The target was an RNase A-like domain-containing protein from Mycobacteriaceae.

Target sequence: MERHVGQTLEDLSARLETTRLPAASSFDTIDEAAAAVSTTLQRNSQVIDEWLANGAVRYLELDAPFNGGAVLERGSAQAVAGTGARVVLKGDGNGGWLVLTGFPTP

Starting nanobody, numbered sequentially along the chain: QVQLVESGGGLVRTGGSLRLSCAASGSVENTNSMKWYRQAPGLQREWIATIYGSGFVQYASSVEGRFTGSRENEETVYLYLNNLEPEDTAVYYCEVFDVDDEGTYWGQGTQVTVSS

The two are predicted to dock like this:
Amino acid sequence: MERHVGQTLEDLSARLETTRLPAASSFDTIDEAAAAVSTTLQRNSQVIDEWLANGAVRYLELDAPFNGGAVLERGSAQAVAGTGARVVLKGDGNGGWLVLTGFPTP
Amino acid sequence: QVQLVESGGGLVRTGGSLRLSCAASGSVENTNSMKWYRQAPGLQREWIATIYGSGFVQYASSVEGRFTGSRENEETVYLYLNNLEPEDTAVYYCEVFDVDDEGTYWGQGTQVTVSS
């Protein structure tokens, strides 16, 4: 989550230069990130329940509508506001889950 | 890394049907869902459906009832396009998220053209 909160255009640009990612993104604040994560989990409760019932194998990525943050696409000179959020879950080994990461999406 | 290949597009008349396929290869163990998007000329990509590892499918309201997604296995999903209309004309893409590098990967897409 630290990589996805409060990052500047310079930070996002540096991330693209050191990776092969098609985009780099960040929420504006911790409060915005927490709200986006909470909303994404709430909207996808059925998918989470199904995944847990099947043993929480691999990772689970979830998406929800979200307007905000900053998304810098590879090749672009400017970041734009995200139109979605993605949250990634991992099983905790005890029948539950934990949030691995979350970020705005284009 | 995961690589994706979409196929099954073509030219069809209004009211027709097509089946699109998306085949993944490589490190599929780092993925869960496979998503379908489409992009018409001059427009932004539009999310169509998400097919989760379990086979559960979520749809965009614009296609619900006409399109059906299904999963054959960890590597292959389908999108059945029914009652096609000219506004469904687009390049259709599948997408995966790789949790290991946090990257989103797309195939080259498959063209669907619906004639009146």

The structures were all modeled, so every effect on binding should be read as a prediction, not a measurement.

The first mutant was S33A, in CDR1, where the serine hydrogen-bonded to target E61 through both backbone and side chain. The prediction was essentially unchanged, and the starting design stayed. Alanine kept the backbone bond, suggesting that the hydroxyl added little.

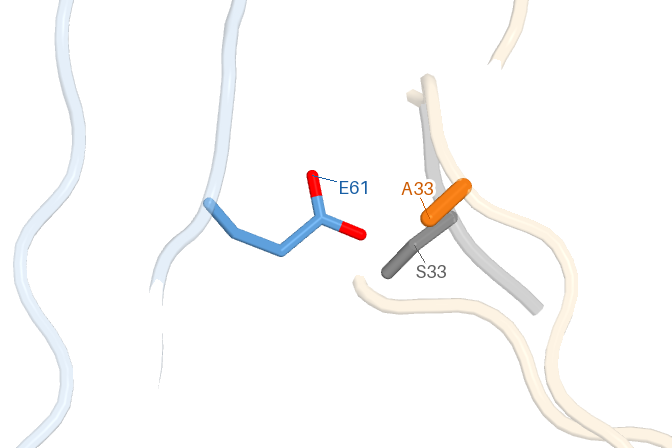
S33A near target E61, with the old side chain in gray, the new one in orange and target residues in blue. Here and below, any dashes link polar atoms that lie close in one sampled model; the text counts only contacts that most of the models share.

S33V put a branched side chain at the same contact with target E61. Its predicted effect was neutral, and serine was kept. Valine lost both bonds and only grazed target Y59, but the pose shifted and binder K35 formed a salt bridge with E61, which may have compensated.

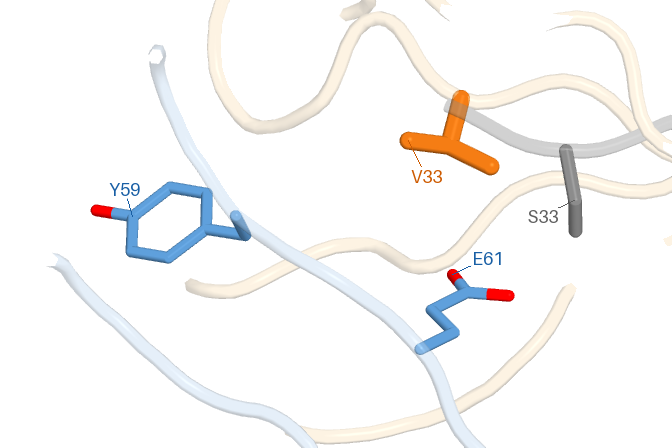
S33V with target Y59 and E61.

T104L replaced a CDR3 threonine that hydrogen-bonded to target R86. The predicted effect was positive, making this the best design so far. Leucine lay against target R86, F103 and T105. Covering these strand residues with a nonpolar side chain was probably worth more than the hydrogen bond.

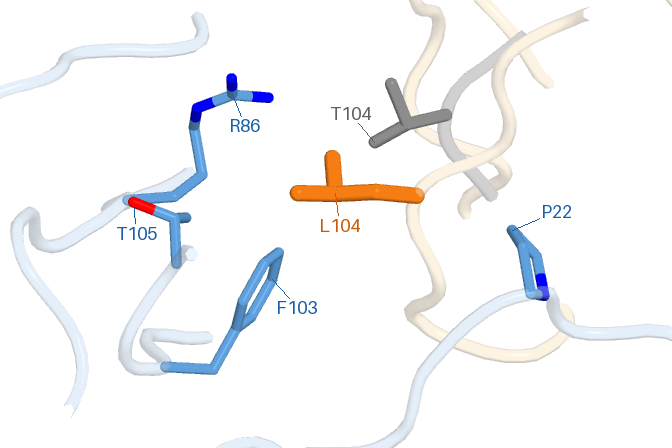
T104L with target P22, R86, F103 and T105.

S54F, F56L and Q58E changed CDR2 together. In the best design so far, binder S54 had no steady contact, F56 brushed target E50, and Q58 brushed target N44 and V47. The mutant came out far ahead in the prediction, and all three mutations were carried forward. The new phenylalanine settled against target E50, W51 and N54, leucine met E50, and glutamate remained peripheral. CDR1 also gained hydrogen bonds to the backbone of target V57 and Y59. An aromatic ring covering the helix was a plausible source of the gain, though this mutant could not separate the mutations.

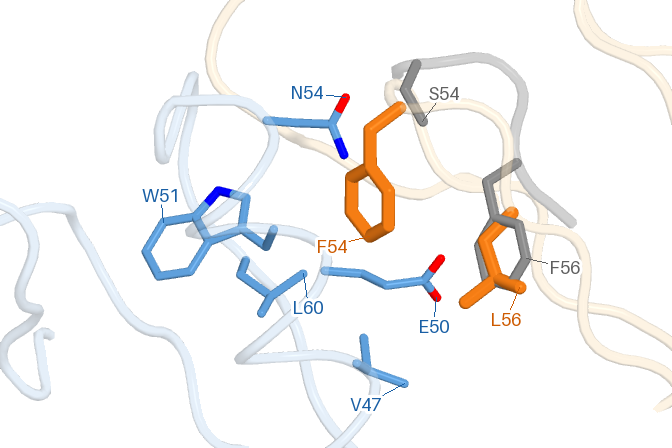
S54F and F56L with target V47, E50, W51, N54 and L60.

L104N made the side chain resting on target R86, F103 and T105 polar. It fell behind in the prediction, so leucine stayed. Asparagine hydrogen-bonded to R86, as threonine had, but gave up the packing. Again, nonpolar contact appeared more valuable here than that bond.

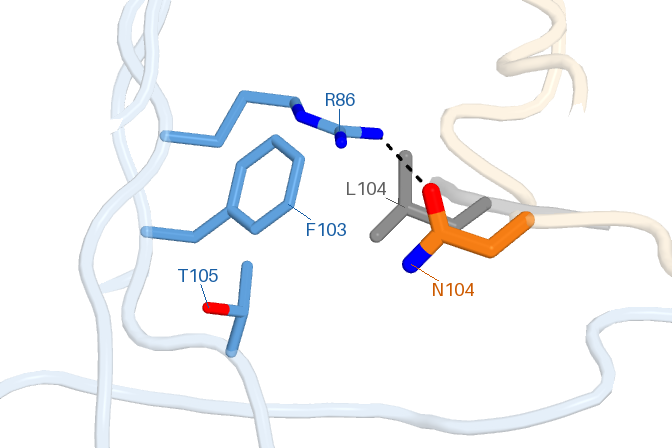
L104N with target R86, F103 and T105.

D100E lengthened an acidic CDR3 residue that hardly reached target R3. It drew level in the prediction and was not adopted. Glutamate was just as marginal, probably leaving the extra length nothing to engage.

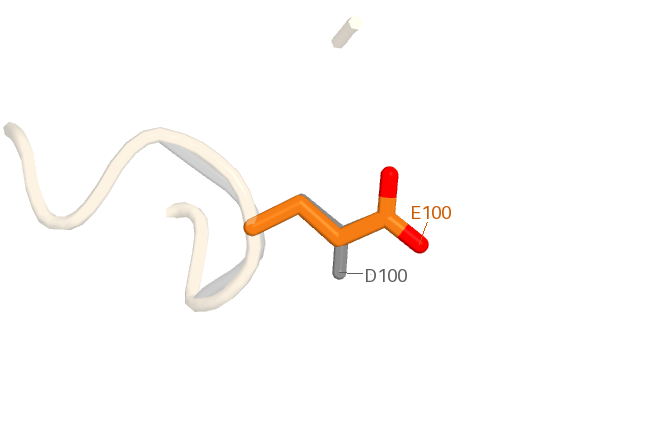
D100E, with no target residue close enough to be drawn.

F54L and L104F swapped the aromatic side chain on target E50, W51 and N54 with the aliphatic one on target R86, F103 and T105. The predicted effect was strongly negative, and both were dropped. Binder L54 kept the same neighbors, while F104 retained only target F103, and CDR1 rearranged its bonds. Each site may have needed a particular shape as well as hydrophobicity, but either mutation could have caused the loss.

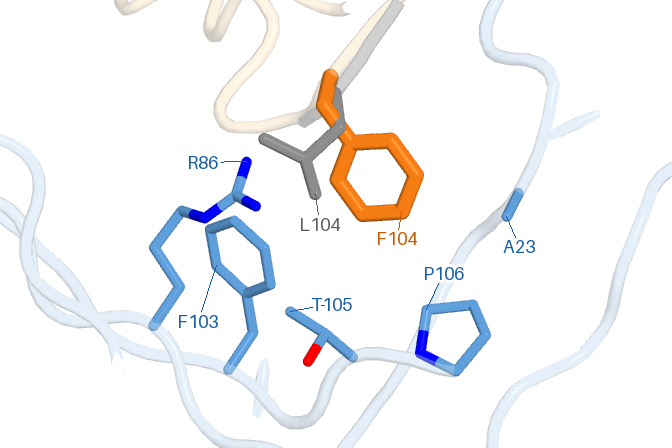
L104F with target A23, R86, F103, T105 and P106.

The next mutant combined N32R, F97M and Y105R. Binder N32 had hydrogen-bonded to target V57, Y59 and E61; F97 had rested on target E61, V88, T101 and F103; and Y105 had covered target R20, L21 and P22. The combination came out behind in the prediction and was set aside. Binder R32 scarcely reached E61 despite its opposite charge, and methionine lost T101. Binder R105 bonded to the R20 backbone and kept L21, but left P22. The lost CDR1 bonds and both missing rings were possible causes.

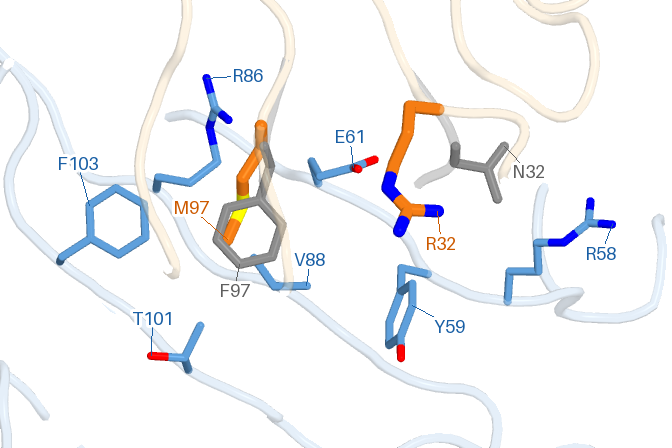
F97M and N32R with target R58, Y59, E61, V88, T101 and F103.

F54N, alone, exchanged the ring lying on target E50, W51 and N54 for a small amide. Its predicted effect was negative, and phenylalanine remained. Asparagine found no stable contact, and some CDR1 bonds to target V57 and Y59 disappeared. This supported the inference that the ring had contributed to the earlier CDR2 gain.

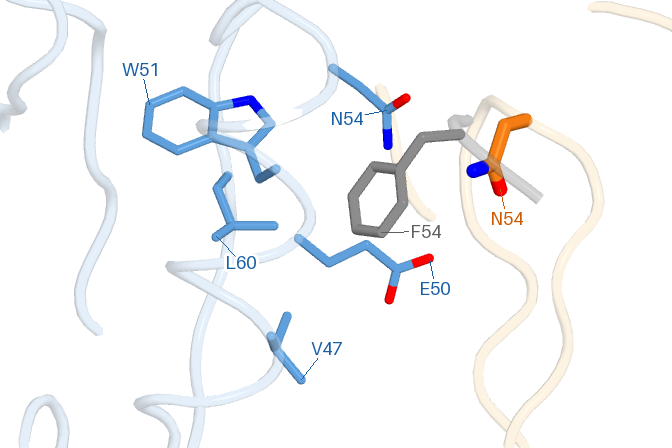
F54N with target V47, E50, W51, N54 and L60.

G103R and Y105N altered a CDR3 glycine that skimmed target L21 and F103, and the tyrosine over target R20, L21 and P22. The pair finished far behind in the prediction and was discarded. Arginine bonded to the R20 backbone, but asparagine had no lasting contact, and binder Q1 lost hold of R20. Uncovering this target loop probably hurt, although replacing the flexible glycine may also have mattered.

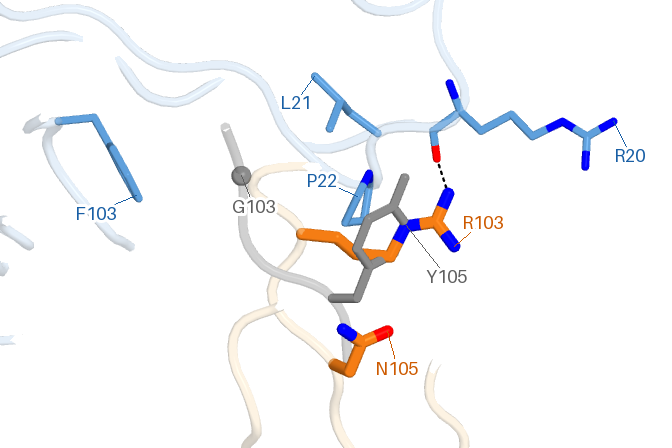
Y105N and G103R with target R20, L21, P22 and F103.

F54Y, G103L and L104F enlarged the binder's ring on target E50, W51 and N54, its glycine near target L21 and F103, and its leucine on target R86, F103 and T105. The predicted effect was heavily negative, and none was kept. The complex could not be modeled reliably, so no contacts explained the result. Crowding from adjacent bulky CDR3 residues was only a conjecture.

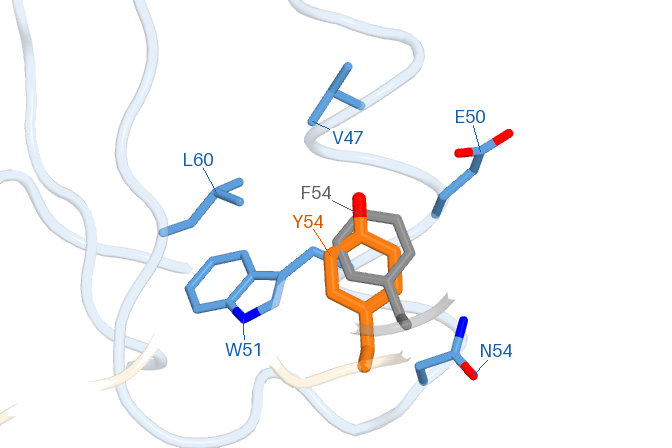
F54Y with target V47, E50, W51, N54 and L60.

T31I and V99I introduced isoleucines into CDR1 and CDR3. The threonine had lightly touched target R58, Y59 and E61, and the valine had leaned on Y59. This mutant came out ahead in the prediction and became the best design so far. Binder I31 made a backbone hydrogen bond to target R58, I99 stayed against Y59, and binder N30 and N32 rearranged their contacts along that stretch. A better-seated CDR1 or fuller coverage of Y59 could have explained the gain; neither mutation was tested alone.

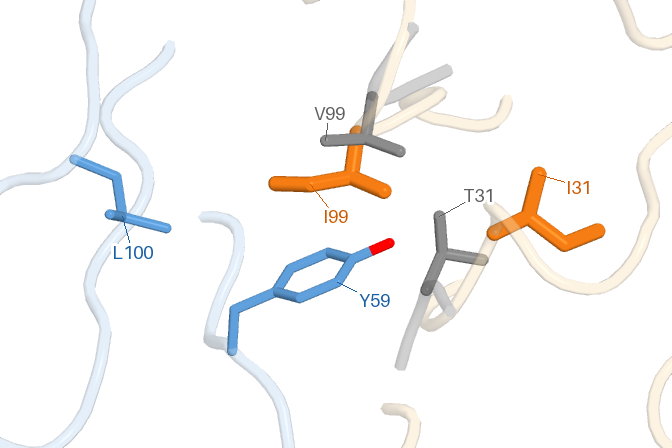
T31I and V99I with target Y59 and L100, the old binder laid onto the new pose.

I31F and F54V came next. Binder I31 had bonded through its backbone to target R58, while F54 now spanned target V47, E50, W51, N54 and L60. The prediction put the pair far behind, and both were rejected. Binder F31 preserved the backbone bond, but valine reached only target N54. The uncovered hydrophobic patch seemed the likelier cause, in line with F54N, though I31F may have contributed.

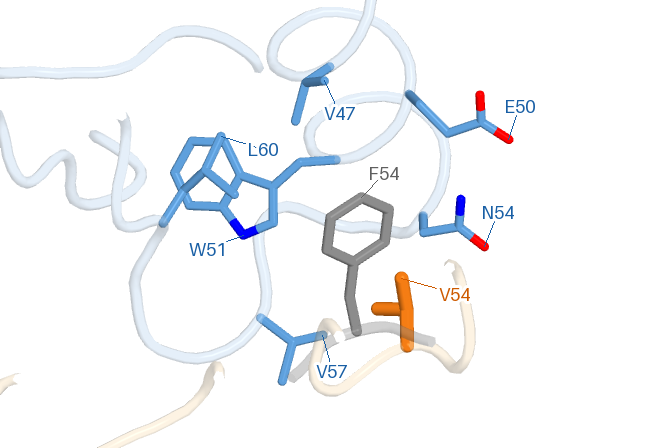
F54V with target V47, E50, W51, N54, V57 and L60.

Y52F, F97W and I99V were conservative mutations. Binder Y52 had contacted target V47 and L60; F97 had contacted target Y59, E61, V88, T101 and F103; and I99 had contacted Y59. Together they had a negative predicted effect and were not retained. Each replacement kept the same partners, so the local contacts explained little. Binder D101 and E102 lost hydrogen bonds to target R15 and H4, perhaps because CDR3 had been nudged.

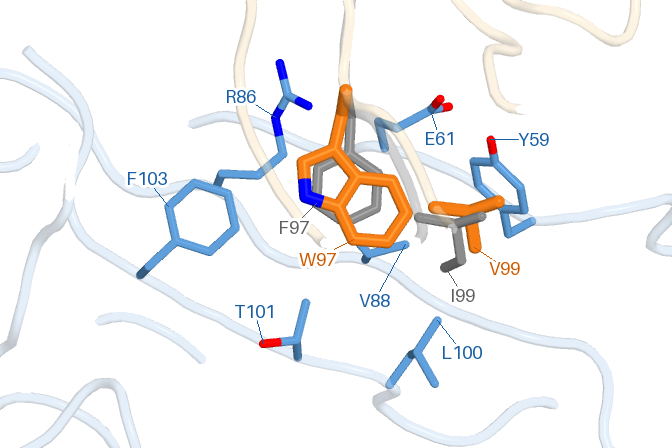
F97W and I99V with target Y59, E61, V88, T101 and F103.

F54Y and G103V added a hydroxyl to the ring on target V47, E50, W51, N54 and L60, and a side chain to the glycine near target R15, L21 and F103. The mutant trailed by a wide margin in the prediction, leaving the best design so far unchanged. Tyrosine kept the ring's contacts and hydrogen-bonded to E50, while valine met L21. However, binder L56 lost target V47 and E50, and binder D101 lost its bond to R15. Every replacement of binder G103 had accompanied a large predicted loss, hinting that the loop needed glycine, but other mutations were always present.

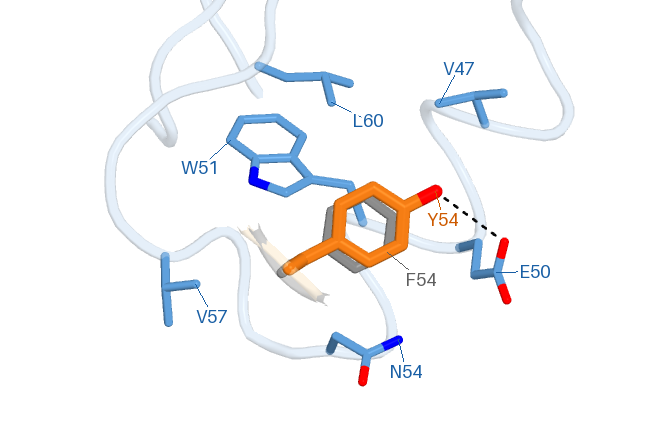
F54Y with target V47, E50, W51, N54, V57 and L60.

N32Y and Y105Q replaced the asparagine that hydrogen-bonded to target Y59 and E61, and the tyrosine covering target R20, L21 and P22. The predicted effect was negative, so neither was carried forward. Binder Y32 lay against target W51, V57, R58 and L60 without the old bonds, and binder S33 also lost its bonds to E61. Glutamine only skimmed the target loop. The new packing apparently did not repay these combined losses.

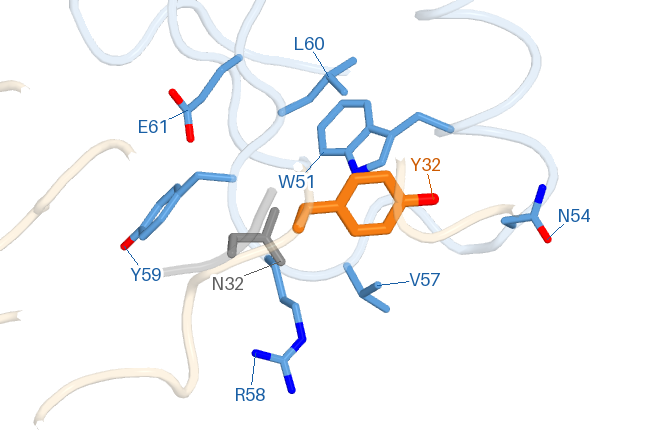
N32Y with target W51, V57, R58, Y59, L60 and E61.

L56P changed the CDR2 leucine resting on target V47 and E50. The prediction showed no real difference, and leucine stayed. Proline only brushed E50, suggesting that the leucine's packing was dispensable.

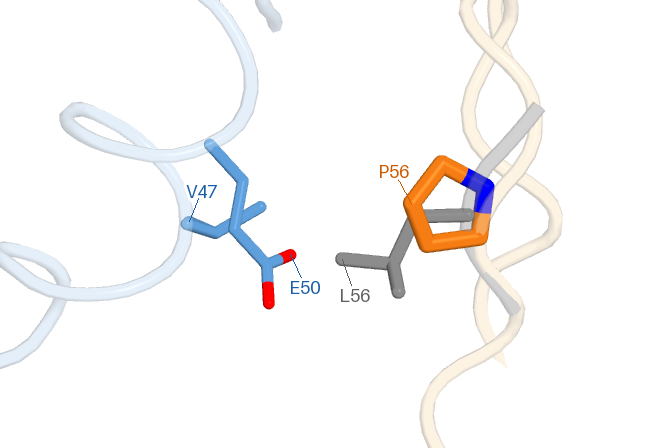
L56P with target V47 and E50.

E58Q and L104P changed a glutamate that grazed target V47 and the leucine on target F103 and T105. They came out far behind in the prediction and were dropped. Glutamine remained peripheral, while proline kept only F103, and binder D101 and E102 lost bonds to target R15 and H4. Proline may have distorted CDR3, although an effect of the lost charge could not be excluded.

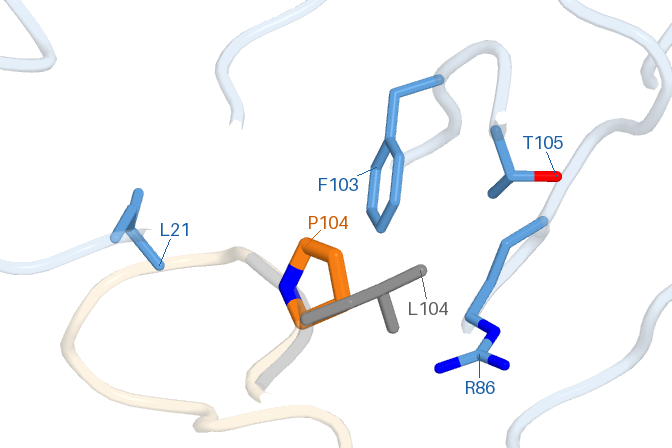
L104P with target L21, R86, F103 and T105.

The best design overall carried T31I, S54F, F56L, Q58E, V99I and T104L. It came out far ahead of the start in the prediction, with a confidently modeled interface.

Final sequence: QVQLVESGGGLVRTGGSLRLSCAASGSVENINSMKWYRQAPGLQREWIATIYGFGLVEYASSVEGRFTGSRENEETVYLYLNNLEPEDTAVYYCEVFDIDDEGLYWGQGTQVTVSS

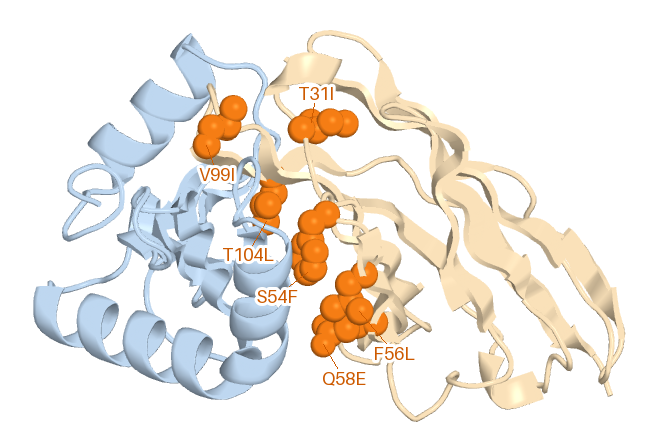
The final complex, with the target in pale blue, the binder in pale orange and side chains that differ from the start as orange spheres.

Against this target, the predictions favored well-fitted nonpolar side chains at two binder positions with direct support from single mutations: phenylalanine at 54, covering target V47, E50, W51, N54 and L60, and leucine at 104, against target F103 and T105. With less certainty, they favored the isoleucine pair at binder 31 and 99, along with binder F97 on the target strands, Y105 over target R20, L21 and P22, and N32 bonding to target Y59 and E61. Salt bridges from binder K35 to target D63 and binder E95 to target R86 were present at both start and finish but went untested. Binder positions 33, 56 and 100 tolerated the substitutions tried.

The predictions argued against small polar residues at binder 54 or 104 and, from combined mutations only, against other shapes at those sites, replacing binder G103 or removing the ring at binder 105. A new hydrogen bond was generally a poor predicted trade for lost hydrophobic coverage.